# A nanobody against ribosomal protein S24e

A methionine sits in a loop of the 30S ribosomal protein S24e from Parvarchaeum, bringing a flexible, nonpolar side chain to a stretch rich in asparagine and aspartate. This protein, possibly represented here by a single domain, was the target for a nanobody (VHH) binder. All structures and binding outcomes described here were computed predictions, and none was measured in an experiment.

Target sequence: MELKIESNKNDMYFDRDIIEFRIKLESGEMAKIEDVKKALEAQGVNGTILIYTIKSLYGKNEAKGIAHLYKDEKTAMKVLPKYILKKNGIENGKEETKKQ

Starting nanobody: QVQLVESGGGLVRTGGSLRLSCAASGSLSSDLTMKWYRQAPGLQREWIATINAYGGVIYASSVEGRFTGSRENEETVYLYLNNLEPEDTAVYYCEVVDRGYRRSYWGQGTQVTVSS

The predicted pose of the binder on its target:
């Protein structure tokens, strides 16, 4: 896959960066979260990377998405819902207060 | 009480190179993200690179492979502009995002002009 970063915004309210990207996929290739994280890291994105959305375009061999960059997992767990954390390979939150 | 100074701009021929610098000073935390932008005449300001507090650098696809960012220290970063083209002509701005104090600051910009 070939990844292009289109924007990078700071979100000081949630202590994160928001990264918008596009990827070109080879025929039959799918945009897997782990592969996208590796591509972002290969472009120099350092820190805790969580993929917020990936939207594949069926006959286009392209996808677009949004990644968040946090200082650490603890910060991400305070902000993001469990289903986003889980799809990024982060187990149930380790926060002191359990969500009911 | 925060000052941001960009420098290193100038006139260069197509294919030339420049090094821009951005130095921040004043009441800043130790958690600084430094970002580079540019604004060509008649266009909106464009993000081109982010240098995080830990030395990682990310680039807009428009400059990937030609521009290189680096961090000298907590308050000073460079942007190396290589293989410049007339379309790179713009005022180049630095933003420091102080994540510790939750503020951001902008410099006045430095002009880069690329002649054919």
């Amino acid at each position: 896959m070939e990844l292009k970063i289109e924007s990078n915004k700071n979100d000081m309210y949630f202590d994160r960066d928001i990264i918008e990207f596009r990827i070109k996929l080879e025929s039959g290739e799918m945009a897997k979260i782990e592969d996208v994280k590796k591509a972002l890291e290969a472009q120099g994105v350092n820190g805790t990377i969580l993929i917020y959305t990936i939207k594949s375009l069926y006959g286009k061999n392209e996808a677009k998405g949004i990644a968040h960059l946090y200082k650490d997992e603890k910060t991400a767990m305070k902000v993001l819902p469990k289903y986003i954390l889980k799809k990024n390979g982060i187990e149930n939150g380790k926060e002191e207060t359990k969500k009911q | 009480q925060v000052q941001l100074v960009e420098s290193g701009g100038g006139l260069v021929r197509t294919g030339g190179s420049l090094r821009l610098s951005c130095a921040a000073s004043g009441s800043l935390s130790s958690d600084l993200t430094m970002k580079w932008y540019r604004q060509a005449p008649g266009l909106q300001r464009e993000w081109i690179a982010t240098i995080n507090a830990y030395g990682g650098v990310i680039y807009a696809s428009s400059v990937e492979g030609r521009f290189t960012g680096s961090r000298e220290n907590e308050e000073t970063v460079y942007l190396y502009l290589n293989n410049l083209e007339p379309e790179d002509t713009a005022v180049y701005y630095c933003e420091v995002v102080d994540r510790g104090y939750r503020r951001s600051y902008w410099g006045q910009g430095t002009q880069v002009t690329v002649s054919s």

Residues are numbered sequentially along each chain, without an antibody numbering scheme. Every replacement was made in the binder, and each candidate was built on and compared with the current lead, the best design up to that point.

## CDR1 and CDR2

K35H, in CDR1, scored below the starting design. Neither molecule settled into a reliable pose on the target, so contacts could not explain the difference.

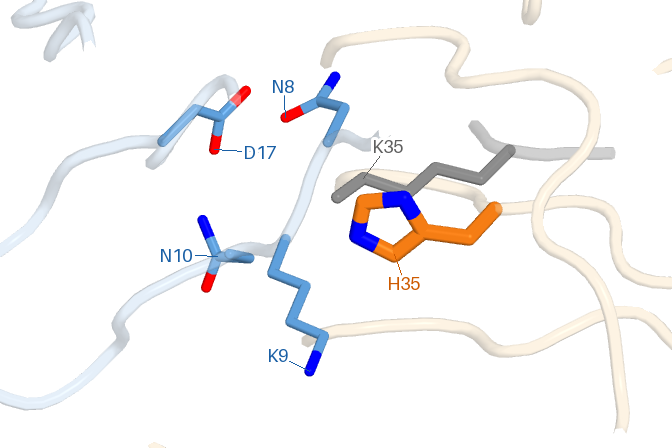
K35H beside target N8, K9, N10 and D17, with the old side chain gray, the new one orange and target residues blue. Here and below, any dashes link polar atoms that lie close in one sampled model; a bond that most other predictions lack is treated as absent in the text.

Y59R, in CDR2, scored above the start and became the current lead. The complex now had a credible pose, although the arginine only grazed target I5, a contact too slight to account for the gain.

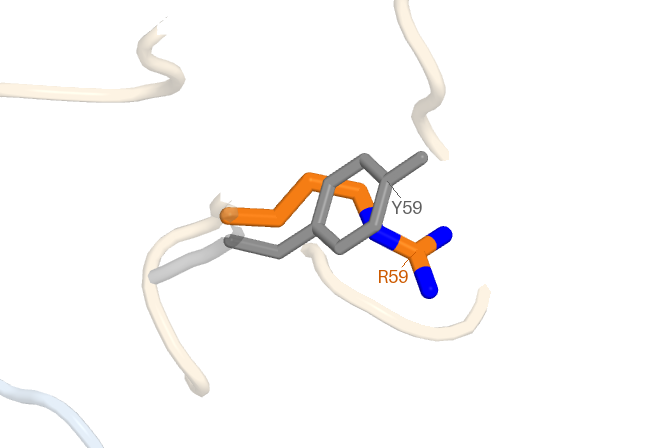
Y59R, with no target residue close enough to be drawn.

G56N scored level with the lead and was not kept. The CDR2 glycine had brushed target N46, whereas the asparagine rested against target G44, with no evident benefit.

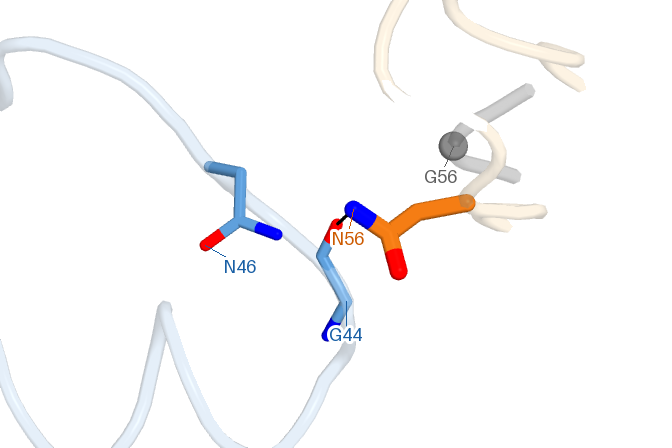
G56N with target G44 and N46.

## The target strand and the methionine loop

The candidate T50I/I58L/D98E/R102T scored far below the lead and had no reliable pose. In the lead's CDR2, T50 hydrogen-bonded to target N8 and I58 packed against target I5 and V45. In CDR3, D98 grazed target M12 and R102 formed a salt bridge with target D15. The replacements removed a hydroxyl and a positive charge and reshaped a hydrophobic contact, but their effects could not be separated.

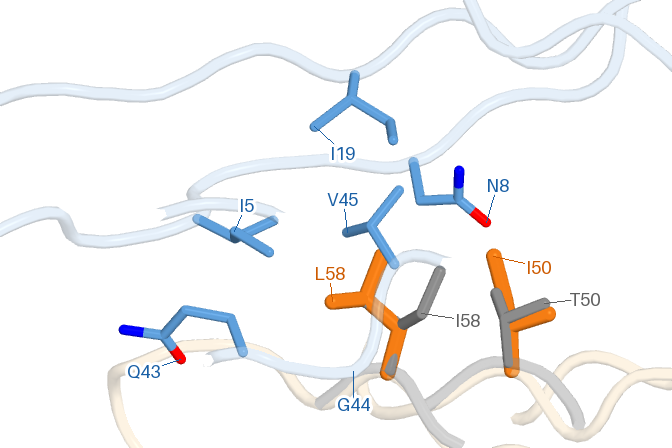
I58L and T50I laid onto the earlier pose, with target I5, N8, I19, Q43, G44 and V45.

With V97I in CDR3, the design scored about even with the lead, which stayed in place. Both side chains lay against target N10 and M12, so the extra carbon appeared to fit without adding much.

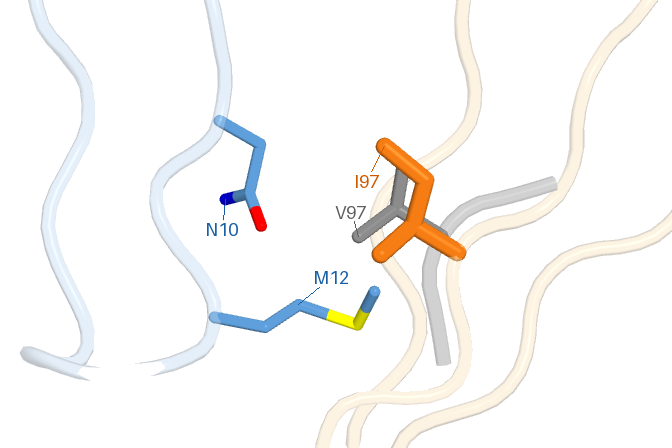
V97I with target N10 and M12.

K35S also scored on a par with the lead and was set aside. The lysine had only skimmed target N8, K9, N10 and D17, and the serine made no lasting contact. Elsewhere, binder T33 met target N10, binder Y54 met target K71, and binder S61 hydrogen-bonded to the backbone of target I5. The lysine thus seemed dispensable in this background.

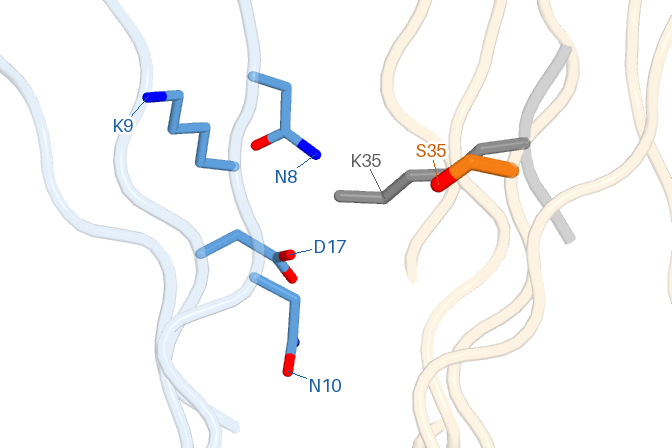
K35S with target N8, K9, N10 and D17.

## CDR2 and the surface around target V45

V57Q scored below the lead, and the pose became uncertain. The valine had touched target Q43 and G44 only lightly, so lost contacts explained little. Its branched side chain may instead have supported the local shape of CDR2.

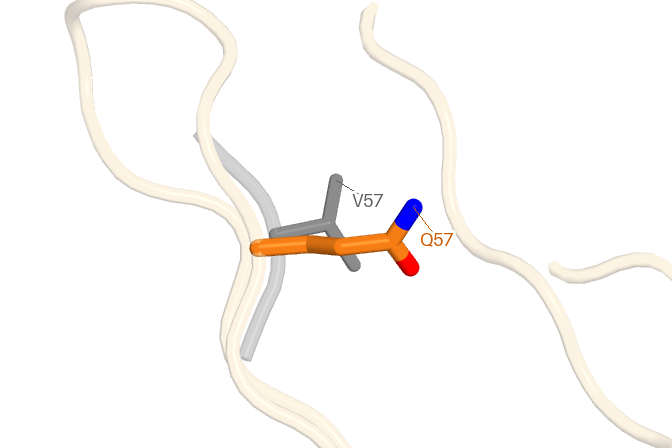
V57Q, with no target residue near enough to be drawn.

I58R fell far below the lead and yielded no dependable pose. The isoleucine had packed against target I5 and V45, a nonpolar pair that probably made a poor environment for a long, charged side chain.

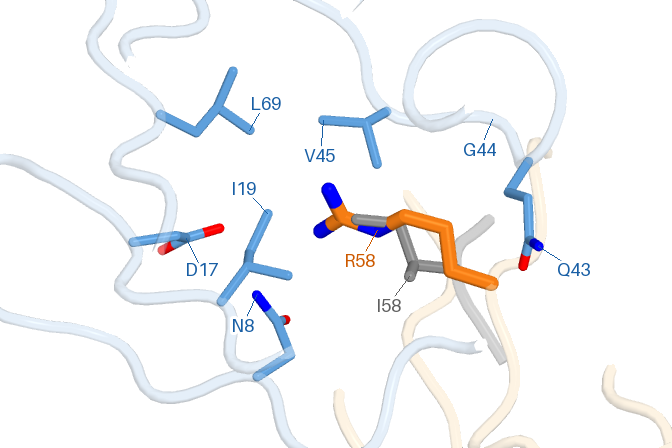
I58R with target N8, D17, I19, Q43, G44, V45 and L69.

Combining V57I/V97G/R99K/S104G gave a candidate that scored far below the lead and could not be placed with confidence. Binder V97 had packed against target N10 and M12, and binder R99 had formed a salt bridge with target D17. Binder V57 had grazed target Q43 and G44, and binder S104 target M12. The glycines removed side chains and may have loosened CDR3, but no single replacement could be blamed.

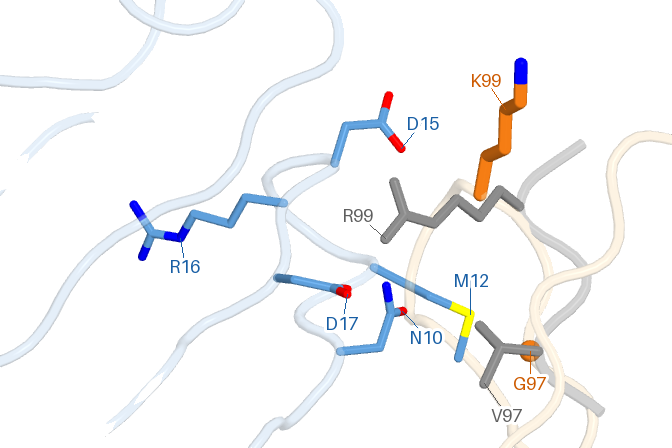
R99K and V97G laid onto the earlier pose, with target N10, M12, D15, R16 and D17.

I58V scored below the lead, again without a settled pose. Valine keeps the branching and nonpolar character of isoleucine but is one carbon shorter, which suggested that packing against target I5 and V45 depended on reach as well.

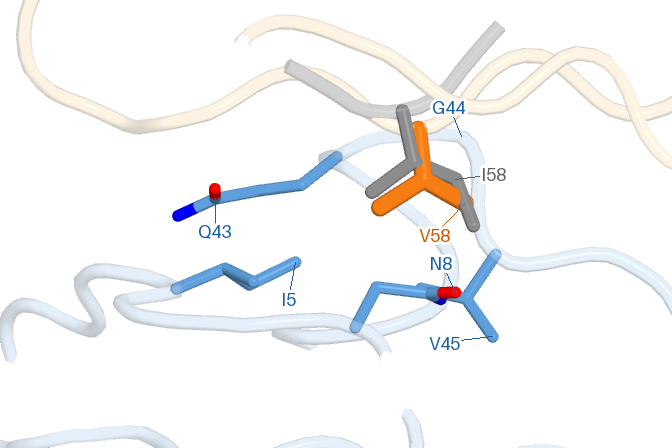
I58V with target I5, N8, Q43, G44 and V45.

## Around target N8 and D17

For T50L, the score dropped far below the lead's and no reliable pose remained. Leucine cannot supply the threonine's hydrogen bond to target N8, and its bulk may also have crowded that polar spot.

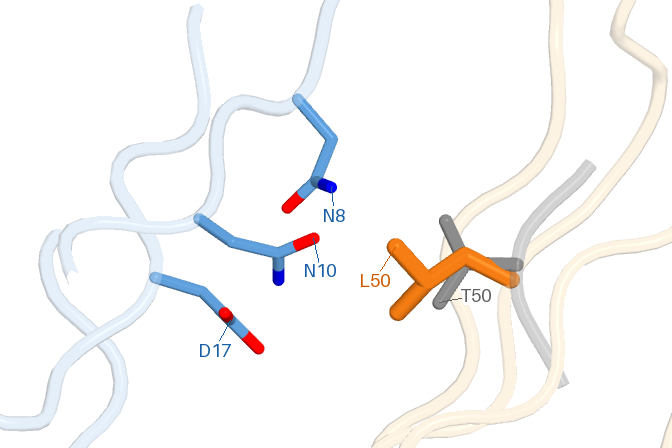
T50L with target N8, N10 and D17.

N52Y, in CDR2, scored far above the lead and took its place. The asparagine had made no stable contact, whereas the tyrosine hydrogen-bonded to target D17 and packed against target L69. Its ring and hydroxyl plausibly suited a spot where a hydrophobic side chain lies near a carboxylate.

The surrounding contacts shifted too. Binder Y54 packed against target N46 and hydrogen-bonded to its backbone, binder I58 exchanged target V45 for N8, and binder R102 lost its salt bridge with target D15.

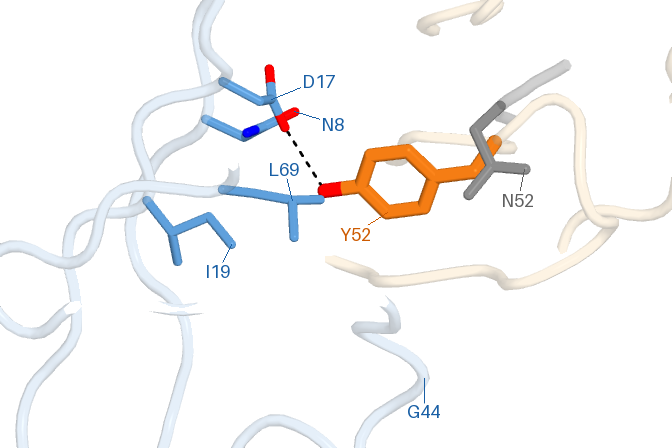
N52Y with target N8, D17, I19, G44 and L69.

Y54E/G56N/V97I/R99K scored above the new lead, and all four replacements were carried forward. Binder Y54 had packed against target N46 and hydrogen-bonded to the backbones of G44 and N46, while the glutamate made no steady contact. Binder N56 hydrogen-bonded to the target G44 backbone, which the glycine had merely brushed. Binder I97 reached target M12 as well as N10. Binder R99 had held target D15 by a salt bridge and a backbone hydrogen bond, whereas K99 only skimmed target N10 and D17.

Elsewhere, binder K35 traded a salt bridge with target D17 for a hydrogen bond to the N8 backbone, and binder I58 regained target V45. Binder R102 recovered its salt bridge with target D15 but lost a hydrogen bond to the Y13 backbone. G56N and V97I had each been neutral on an earlier lead, and the gain could not be assigned to any one replacement.

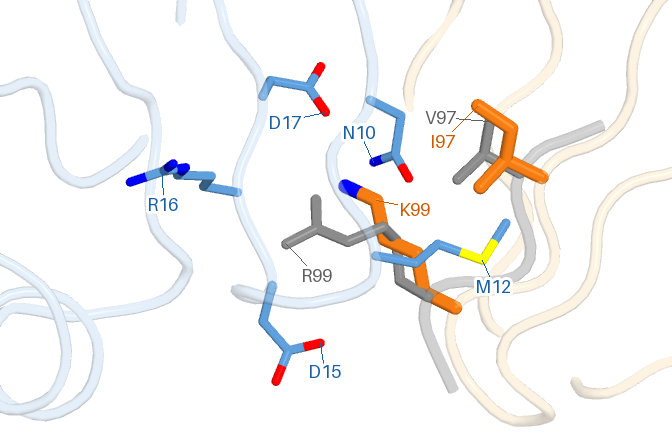
R99K and V97I with target N10, M12, D15, R16 and D17.

The reversion Y52N scored far below the current lead. The tyrosine's hydrogen bond to target D17 and its packing against D17 and L69 disappeared, with no steady contact in their place. Binder N56 also lost its bond to target G44, and binder I58 its contact with target N8, suggesting that the tyrosine helped seat the rest of CDR2.

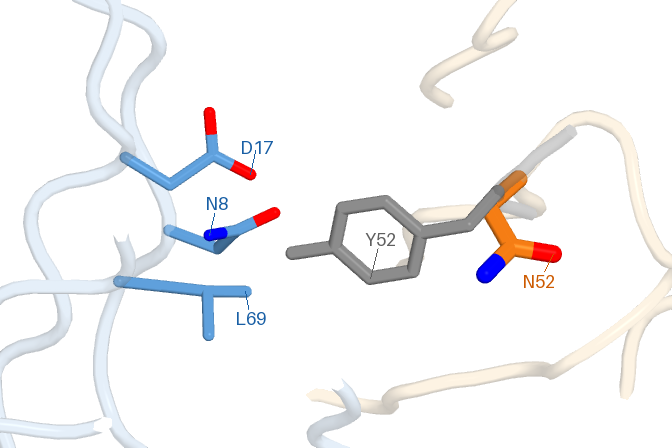
Y52N with target N8, D17 and L69.

## Binder position 58 and its partners at the interface

K35S/I58M/I97L/R103I scored far below the lead and lacked a credible pose. In the lead, binder K35 hydrogen-bonded to both the side chain and the backbone of target N8, and binder I58 packed against target I5, N8, G44 and V45. Binder I97 lay against target N10 and M12, and binder R103 grazed M12. K35S had been neutral before the lysine made these bonds, but whether it mattered here remained unresolved.

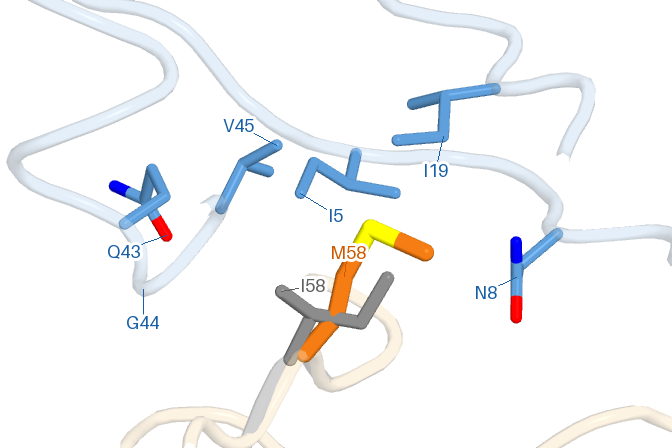
I58M laid onto the earlier pose, with target I5, N8, I19, Q43, G44 and V45.

I58F produced a score far below that of the lead. The phenylalanine kept all the isoleucine's partners and added target I19, and binder K35 regained its salt bridge with target D17. However, hydrogen bonds were lost from binder K35 to the target N8 backbone, from binder Y52 to target D17, and from binder N56 to the target G44 backbone. The larger ring probably displaced its neighbours, at a cost that the extra packing did not repay.

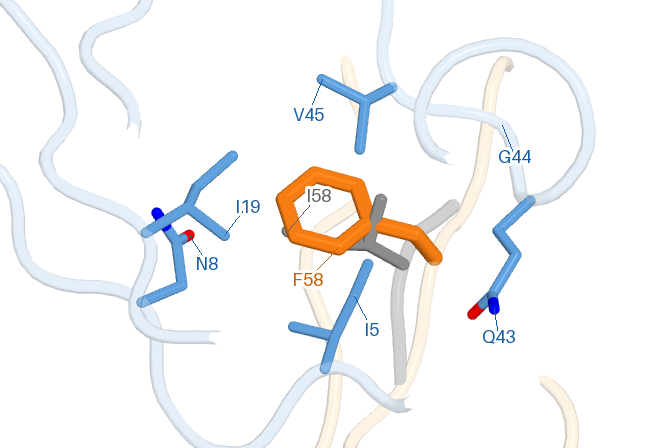
I58F with target I5, N8, I19, Q43, G44 and V45.

N56F/I58L/R59G/R102T scored far below the lead. Binder F56 packed against target N46 in place of the hydrogen bond to G44, and L58 retained only target V45. Binder G59 grazed target I5, as the arginine had. Binder T102 still lay against target M12 but lost the hydrogen bond to its backbone and the salt bridge with D15. New hydrogen bonds from binder Y52 to target N8 and from binder S61 to the target I5 backbone evidently did not compensate, although the cost of each replacement was unknown.

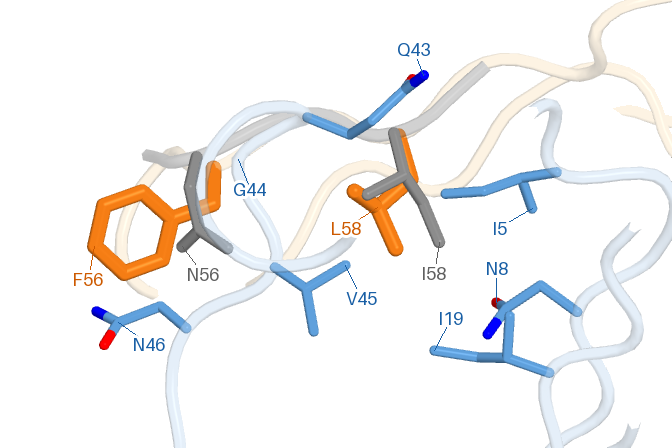
I58L and N56F with target I5, N8, I19, Q43, G44, V45 and N46.

## The interface as a whole

The best design carried N52Y/Y54E/G56N/Y59R/V97I/R99K. It scored far above the start, and its interface was predicted with confidence.

Final nanobody: QVQLVESGGGLVRTGGSLRLSCAASGSLSSDLTMKWYRQAPGLQREWIATIYAEGNVIRASSVEGRFTGSRENEETVYLYLNNLEPEDTAVYYCEVIDKGYRRSYWGQGTQVTVSS

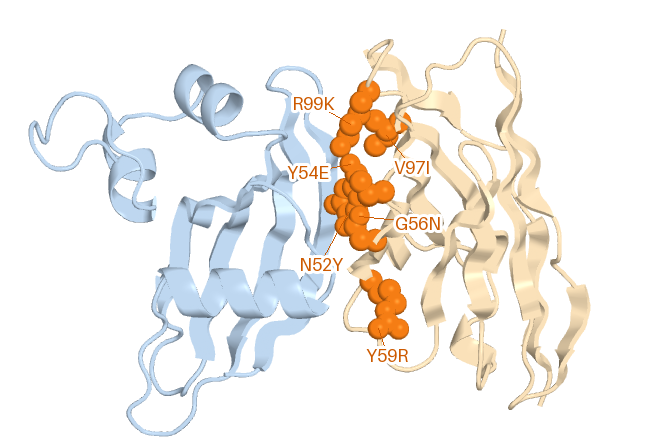
The final complex, with the target pale blue, the binder pale orange and side chains that differ from the start as orange spheres.

The predictions favored a binder anchored by CDR2, with tyrosine at position 52 spanning target D17 and L69, isoleucine at 58 against target I5, N8, G44 and V45, and a small hydrogen-bonding threonine at 50 facing target N8. They also preferred arginine to tyrosine at 59, for reasons the contacts left unclear.

Support for the remaining positions came mainly from the modelled contacts. Binder K35 and N56 supplied hydrogen bonds to target N8 and G44, nonpolar I97 covered target N10 and M12, and R102 held M12 while pairing its charge with D15. In the framework, W47 lay along target I5 to N8, S61 packed against target K4 and made a backbone hydrogen bond with I5, and E64 formed a salt bridge with K4.

The predictions argued against shortening, enlarging or charging the side chain at binder position 58, and against leucine at 50, asparagine at 52, glutamine at 57 and, in the starting background, histidine at 35. Added hydrophobic contact was not favored when it came at the expense of the surrounding hydrogen bonds.